The target is an archaeal phosphotyrosine protein phosphatase.

Target sequence: MKVLFVCNQNRHRSKTAEDIFKNKFEVKSAGLYNENPVTISQMEWADIIVVMEDSQRSEIAKRFPKQYMQKQIVSLDIPDIYSYGQPELVSLLKSRMNNLILATH

Starting nanobody, numbered sequentially along the chain: QWQLVESGGGLVQAGGSLRLSCTASGFPVSRNDAGWYRQTAGNEREWVAFIGIDGRTSYADSVKGRFTISRDNAKNTVYLQMNSLKPEDTAVYYCATKVKRGGSDFTYWGQGTPVTVSS

All structures were modelled, and the binding outcomes drawn from them are predictions rather than measurements.

## Step 1: Positions 34 and 100

The binder variant Ala34Tyr/Lys100Gln was examined for binding, and the prediction was rough parity with the starting design. The start had no reliably modelled binding mode, so there were no earlier contacts to compare. In the variant, Tyr34 in CDR1 only grazed target Met69, and Gln100 in CDR3 scarcely reached target Asp54 and Arg57. The start remained the current lead.

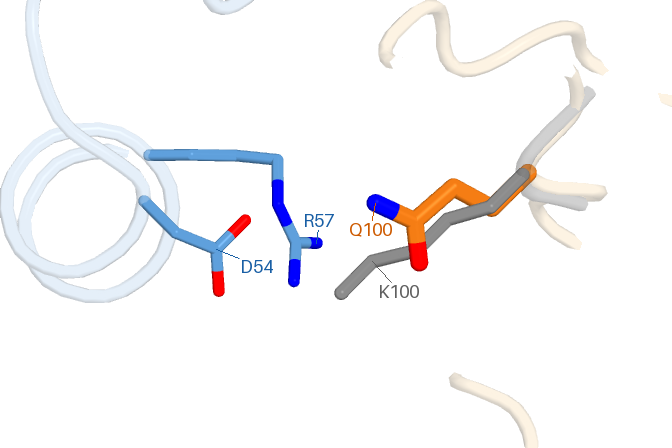
Lys100Gln near target Asp54 and Arg57, with the old side chain in gray, the new one in orange and target residues in blue. Here and below, any dashes link polar atoms that lie close in one sampled model; the text counts only contacts that most of the models share.

## Step 2: Positions 98 and 104

With Lys98Leu/Ser104Phe, predicted engagement with the target faded. Both substitutions replaced polar CDR3 side chains with hydrophobic ones, but the binder still found no dependable placement, so contacts could not explain the loss. Neither was kept.

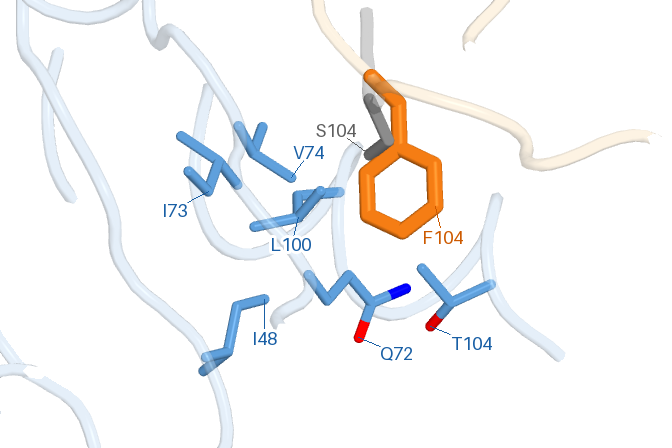
Ser104Phe with target Gln72, Ile73, Val74, Leu100 and Thr104.

## Step 3: Positions 58 and 100

Ser58Asn/Lys100Arg left computed engagement comparable to that of the current lead. Asn58 in CDR2 rested against target Pro65. Arg100 formed a salt bridge with target Asp54 but also sat near target Arg57, where repulsion may have offset the attraction. The pair was not carried forward.

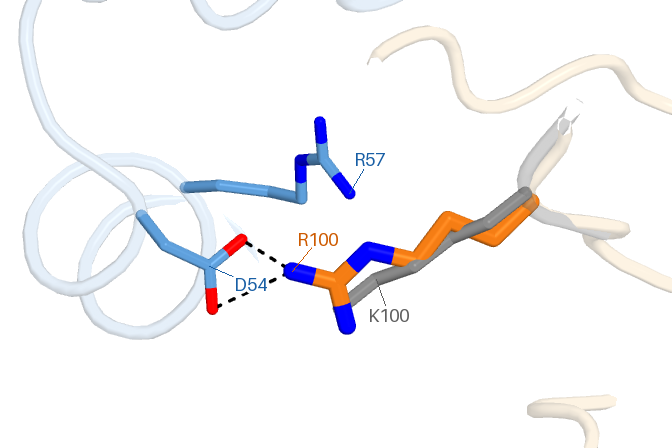
Lys100Arg beside target Asp54 and Arg57.

## Step 4: Positions 50 and 98

The expected effect of Phe50Tyr/Lys98Tyr was weaker binding. The pair added a hydroxyl to a CDR2 ring and exchanged a flexible, charged CDR3 side chain for an aromatic one. No trustworthy complex emerged to show why this hurt, and the current lead stood.

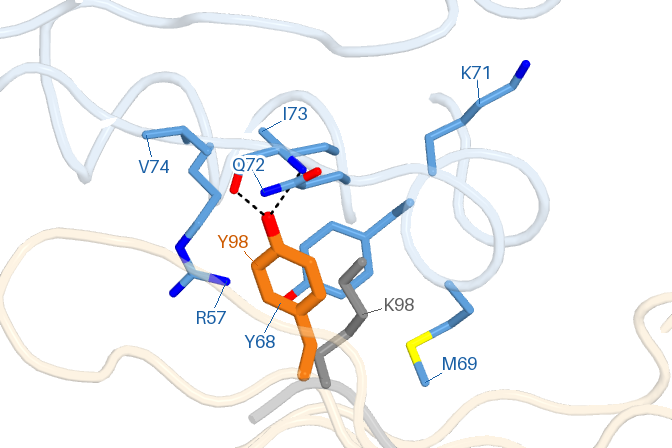
Lys98Tyr with target Tyr68, Met69, Lys71 and Ile73.

## Step 5: Positions 98 and 100

For Lys98Ser/Lys100Asn, modelling pointed to impaired binding. Two CDR3 lysines became short, neutral residues, and again the binder's placement was too uncertain to read contacts from. The pair was dropped. Every loss so far had involved replacing Lys98, though always alongside another substitution.

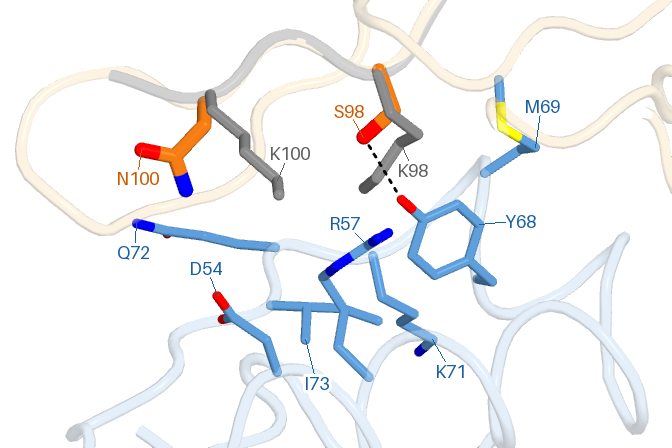
Lys98Ser/Lys100Asn with target Asp54, Arg57, Tyr68, Met69 and Lys71.

## Step 6: Position 50

Phe50Tyr was examined alone, and its predicted binding was about level with the current lead, which stayed in place. Tyr50 lay against Ala61, Pro65, Tyr68 and Met69 on a helical, largely nonpolar part of the target. Since the hydroxyl was tolerated here, Lys98Tyr was the likelier cause of the loss in step 4.

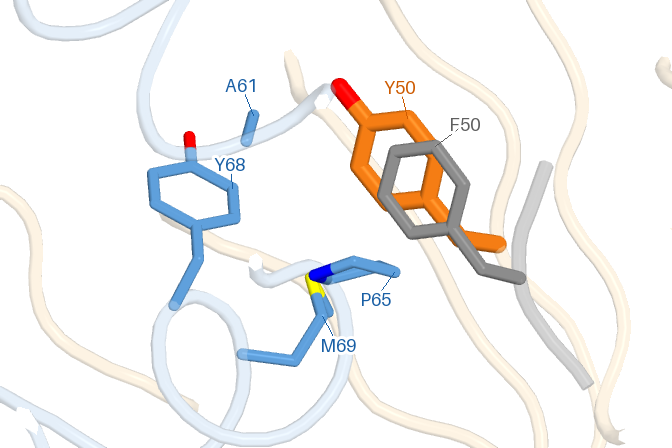
Phe50Tyr with target Ala61, Pro65, Tyr68 and Met69.

## Step 7: Positions 35 and 105

With Gly35Ala/Asp105Ser, predicted engagement intensified, and the variant became the current lead. Unlike the start, it had a well-defined binding mode. Ala35 in CDR1 sat against target Met69, and Ser105 in CDR3 made a main-chain hydrogen bond to the backbone of target Ile73, a strand residue.

A methyl group suits a methionine neighbour, and removing a charge may have eased CDR3's approach to the strand. Neither substitution was tried alone, so the gain belonged to the pair.

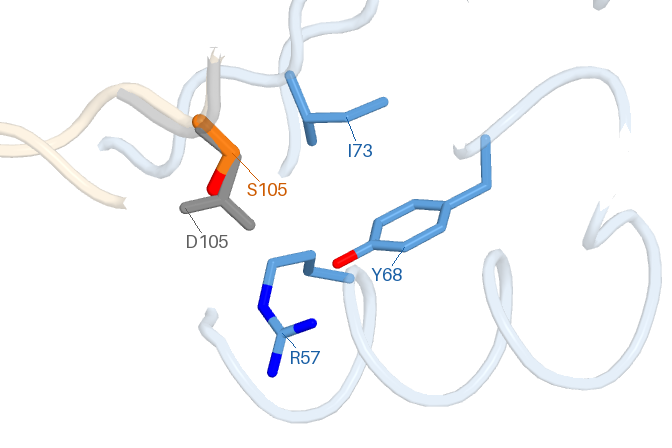
Asp105Ser with target Arg57, Tyr68 and Ile73.

## Step 8: Position 58

Ser58Ile gave modelled engagement comparable to that of the current lead. Serine had only brushed target Pro65, whereas the larger, nonpolar isoleucine packed against it. The fuller contact brought no clear benefit, suggesting that this CDR2 position contributed little, and Ser58 stayed.

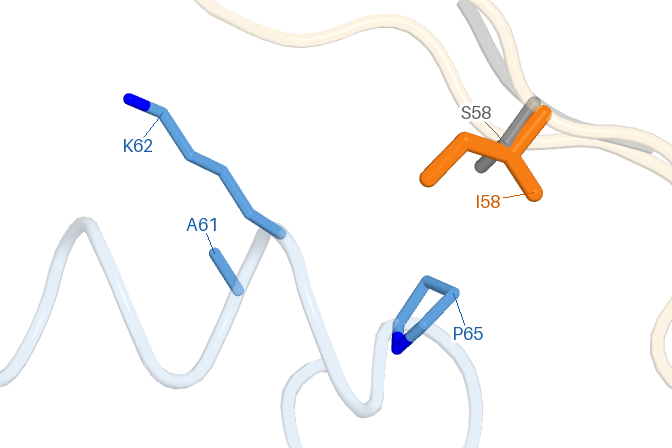
Ser58Ile near target Ala61, Lys62 and Pro65.

## Step 9: Position 106

Phe106His was expected to make binding neither stronger nor weaker. In CDR3, Phe106 had leaned on target Gln72 and Thr104. The smaller, more polar histidine kept only the Gln72 contact, while binder Ser104 gained a hydrogen bond to that same glutamine. These changes may have balanced out, and the substitution was not adopted.

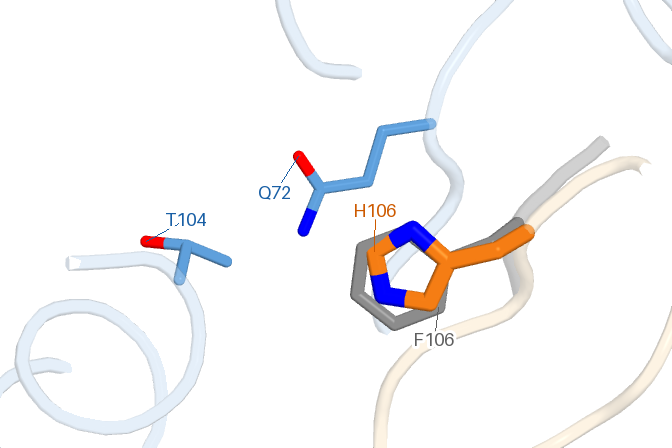
Phe106His beside target Gln72 and Thr104.

## Step 10: Position 33

For Asp33Arg, the prediction was severely impaired binding. Asp33 in CDR1 had formed a salt bridge with target Arg57, and had both hydrogen-bonded to and rested against target Tyr68. With arginine, the binder could no longer be placed reliably. A longer, positive side chain facing Arg57 probably turned attraction into repulsion, and Asp33 was retained.

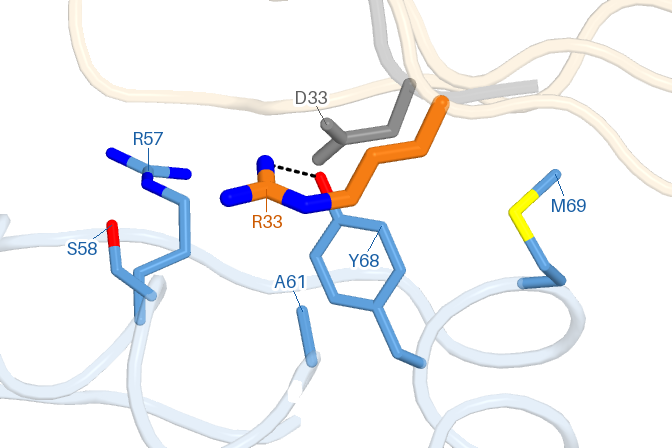
Asp33Arg with target Arg57, Ala61 and Tyr68.

## Step 11: Positions 35 and 100

When Ala35Arg/Lys100Glu was examined, the computed result was a large loss of binding relative to the current lead. Ala35 had contacted target Met69, and Lys100 had paired with target Asp54 while lying against the like-charged Arg57. The variant had no settled binding mode and was dropped.

Arginine may have been too bulky and polar beside Met69, and glutamate may have been repelled by Asp54. Their effects could not be separated.

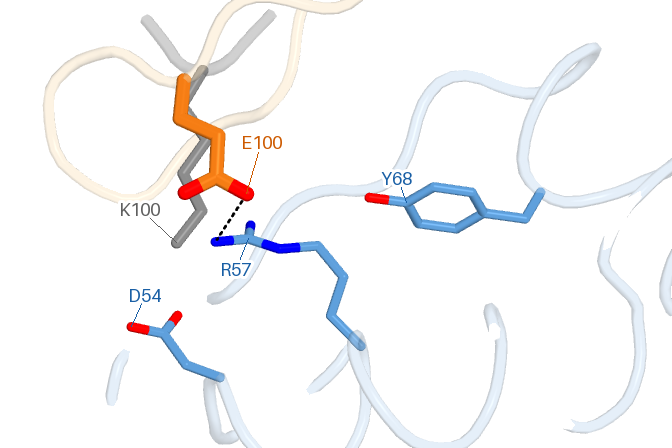
Lys100Glu with target Asp54, Arg57 and Tyr68.

## Step 12: Position 100

With Lys100Trp, predicted engagement strengthened, and the substitution joined the current lead. The salt bridge to target Asp54 disappeared, but so did the positive charge next to target Arg57. Tryptophan lay against target Arg57, Ile73, Val74 and Ser75 and hydrogen-bonded to Tyr68. Elsewhere, binder Ser105 gained a hydrogen bond to the target's Ile73 backbone, while binder Phe106 lost its packing against target Gln72 and Thr104.

A broad indole ring can cover both an arginine and nonpolar surface while donating a hydrogen bond. That coverage probably mattered beyond the removal of charge, since the earlier pairs containing neutral Gln100 or Asn100 had brought no gain.

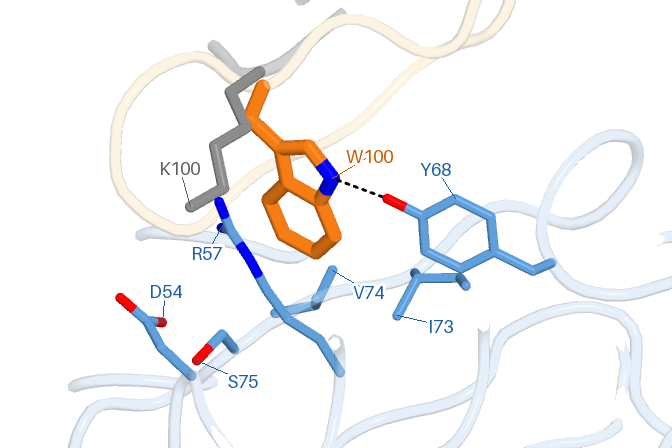
Lys100Trp with target Asp54, Arg57, Tyr68, Ile73, Val74 and Ser75.

## Step 13: Positions 98 and 107

Lys98Trp/Thr107Asp sharply reduced modelled engagement relative to the current lead. Lys98 had hydrogen-bonded to the backbone of target Tyr68 and Lys71 and lain along Tyr68 and Met69. Thr107, also in CDR3, had hydrogen-bonded to the backbone of target Met69. The variant yielded no credible complex and was set aside.

Backbone carbonyls favor hydrogen-bond donors. A rigid tryptophan probably could not reproduce lysine's reach, and a charged aspartate side chain has no donor, so either change could have been responsible.

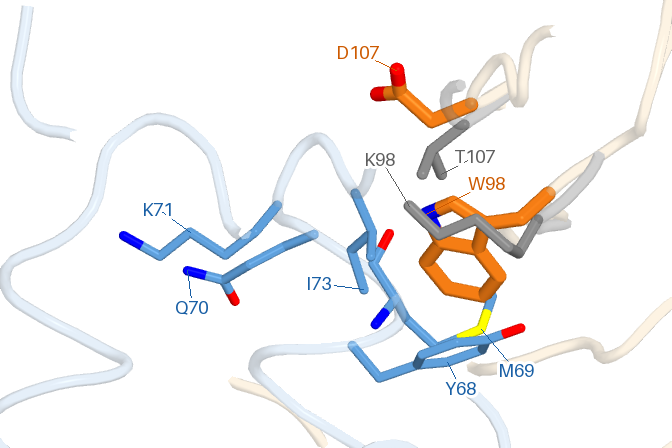
Lys98Trp/Thr107Asp laid onto the earlier design's pose, with target Tyr68, Met69, Gln70, Lys71 and Ile73.

## Step 14: Positions 34 and 104

The expected effect of Ala34Asp/Ser104Val was stronger binding, and both substitutions were carried forward. Binder position 34 only skimmed target Met69, before and after. Binder Ser104 had hardly reached target Ile73 and Leu100, whereas valine settled against Leu100 and Thr104 on a target helix. This nonpolar packing was the more visible explanation, although no variant isolated it.

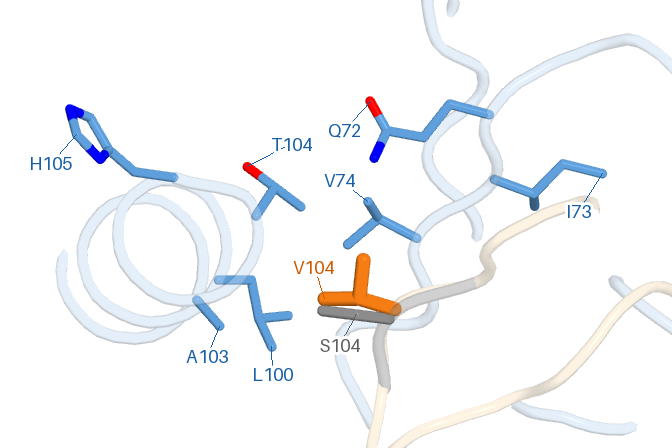
Binder Ser104Val with target Ile73, Val74, Leu100 and Thr104.

## Step 15: Position 103

For Gly103Lys, modelling indicated improved binding, and the variant became the current lead. Glycine's main-chain hydrogen bond to the backbone of target Ser75 was preserved. The new CDR3 side chain added a salt bridge to target Asp54 and ran along target Ser75, Asp77 and Leu100, while binder Val104 picked up contact with target Val74.

Lysine thus restored the pairing with Asp54 given up in step 12, apparently from a site better removed from the charge of target Arg57.

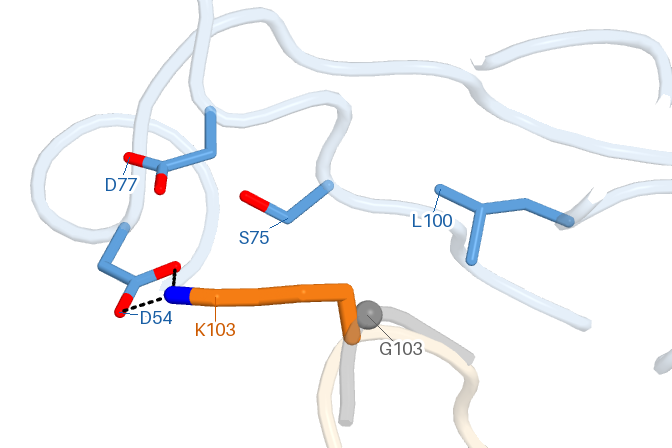
Gly103Lys with target Asp54, Ser75, Asp77 and Leu100.

## Step 16: Positions 50 and 97

Phe50Leu/Thr97Phe was examined for binding, and the prediction was a loss relative to the current lead. Leu50 kept phenylalanine's contacts with target Pro65 and Met69 but no longer packed against Tyr68. Position 97 in CDR3 made only glancing contact with target Met69 as either residue. Losing the ring at 50 was a plausible cause, though added bulk at 97 could also have disturbed the binder. Neither was kept.

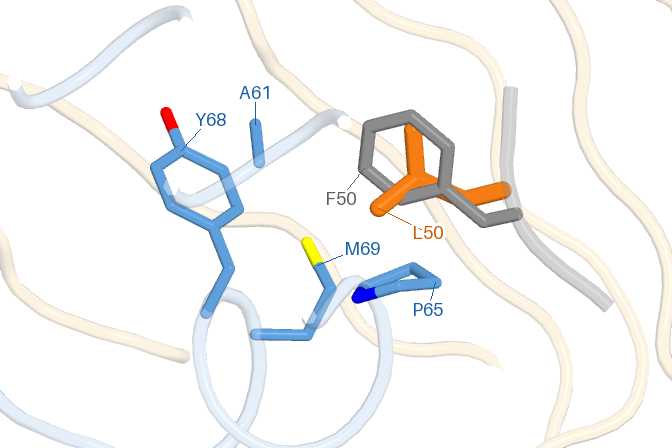
Phe50Leu with target Ala61, Pro65, Tyr68 and Met69.

## The resulting design

The best design was the one from step 15, carrying Ala34Asp/Gly35Ala/Lys100Trp/Gly103Lys/Ser104Val/Asp105Ser. It was predicted to bind far better than the start, through a confidently modelled interface.

Final sequence: QWQLVESGGGLVQAGGSLRLSCTASGFPVSRNDDAWYRQTAGNEREWVAFIGIDGRTSYADSVKGRFTISRDNAKNTVYLQMNSLKPEDTAVYYCATKVWRGKVSFTYWGQGTPVTVSS

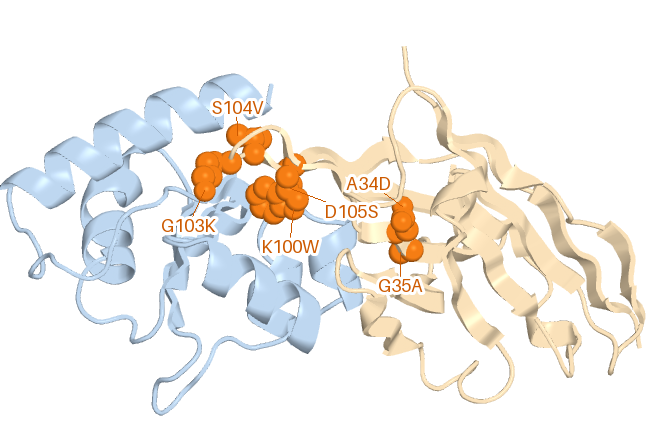
The whole final complex, with the target in pale blue, the binder in pale orange and side chains that differ from the start as orange spheres.

## What the predictions favored

Along the target's Ile73 to Ser75 strand, the predictions favored CDR3 backbone pairing through binder positions 103 and 105. The preferred side chains were tryptophan at 100 against target Arg57 and Ile73, and lysine at 103 reaching target Asp54. A compact nonpolar valine at 104 and a small polar serine at 105 also fitted, though each arrived as part of a pair.

Around target Pro65, Tyr68 and Met69, they favored a binder with aspartate at 33, a small alanine at 35, an aromatic ring at 50, and the donors Lys98 and Thr107 facing the target backbone. In the final model, Asp33 kept its hydrogen bond to target Tyr68 but not its earlier salt bridge. Framework Tyr37 and Trp47 also contacted this helical patch but were never varied.

The predictions argued against arginine at binder position 33 and, on evidence from pairs only, against replacing Lys98 or introducing arginine at 35, leucine at 50, glutamate at 100 or aspartate at 107. The substitutions tried at 58 and 106 made little difference.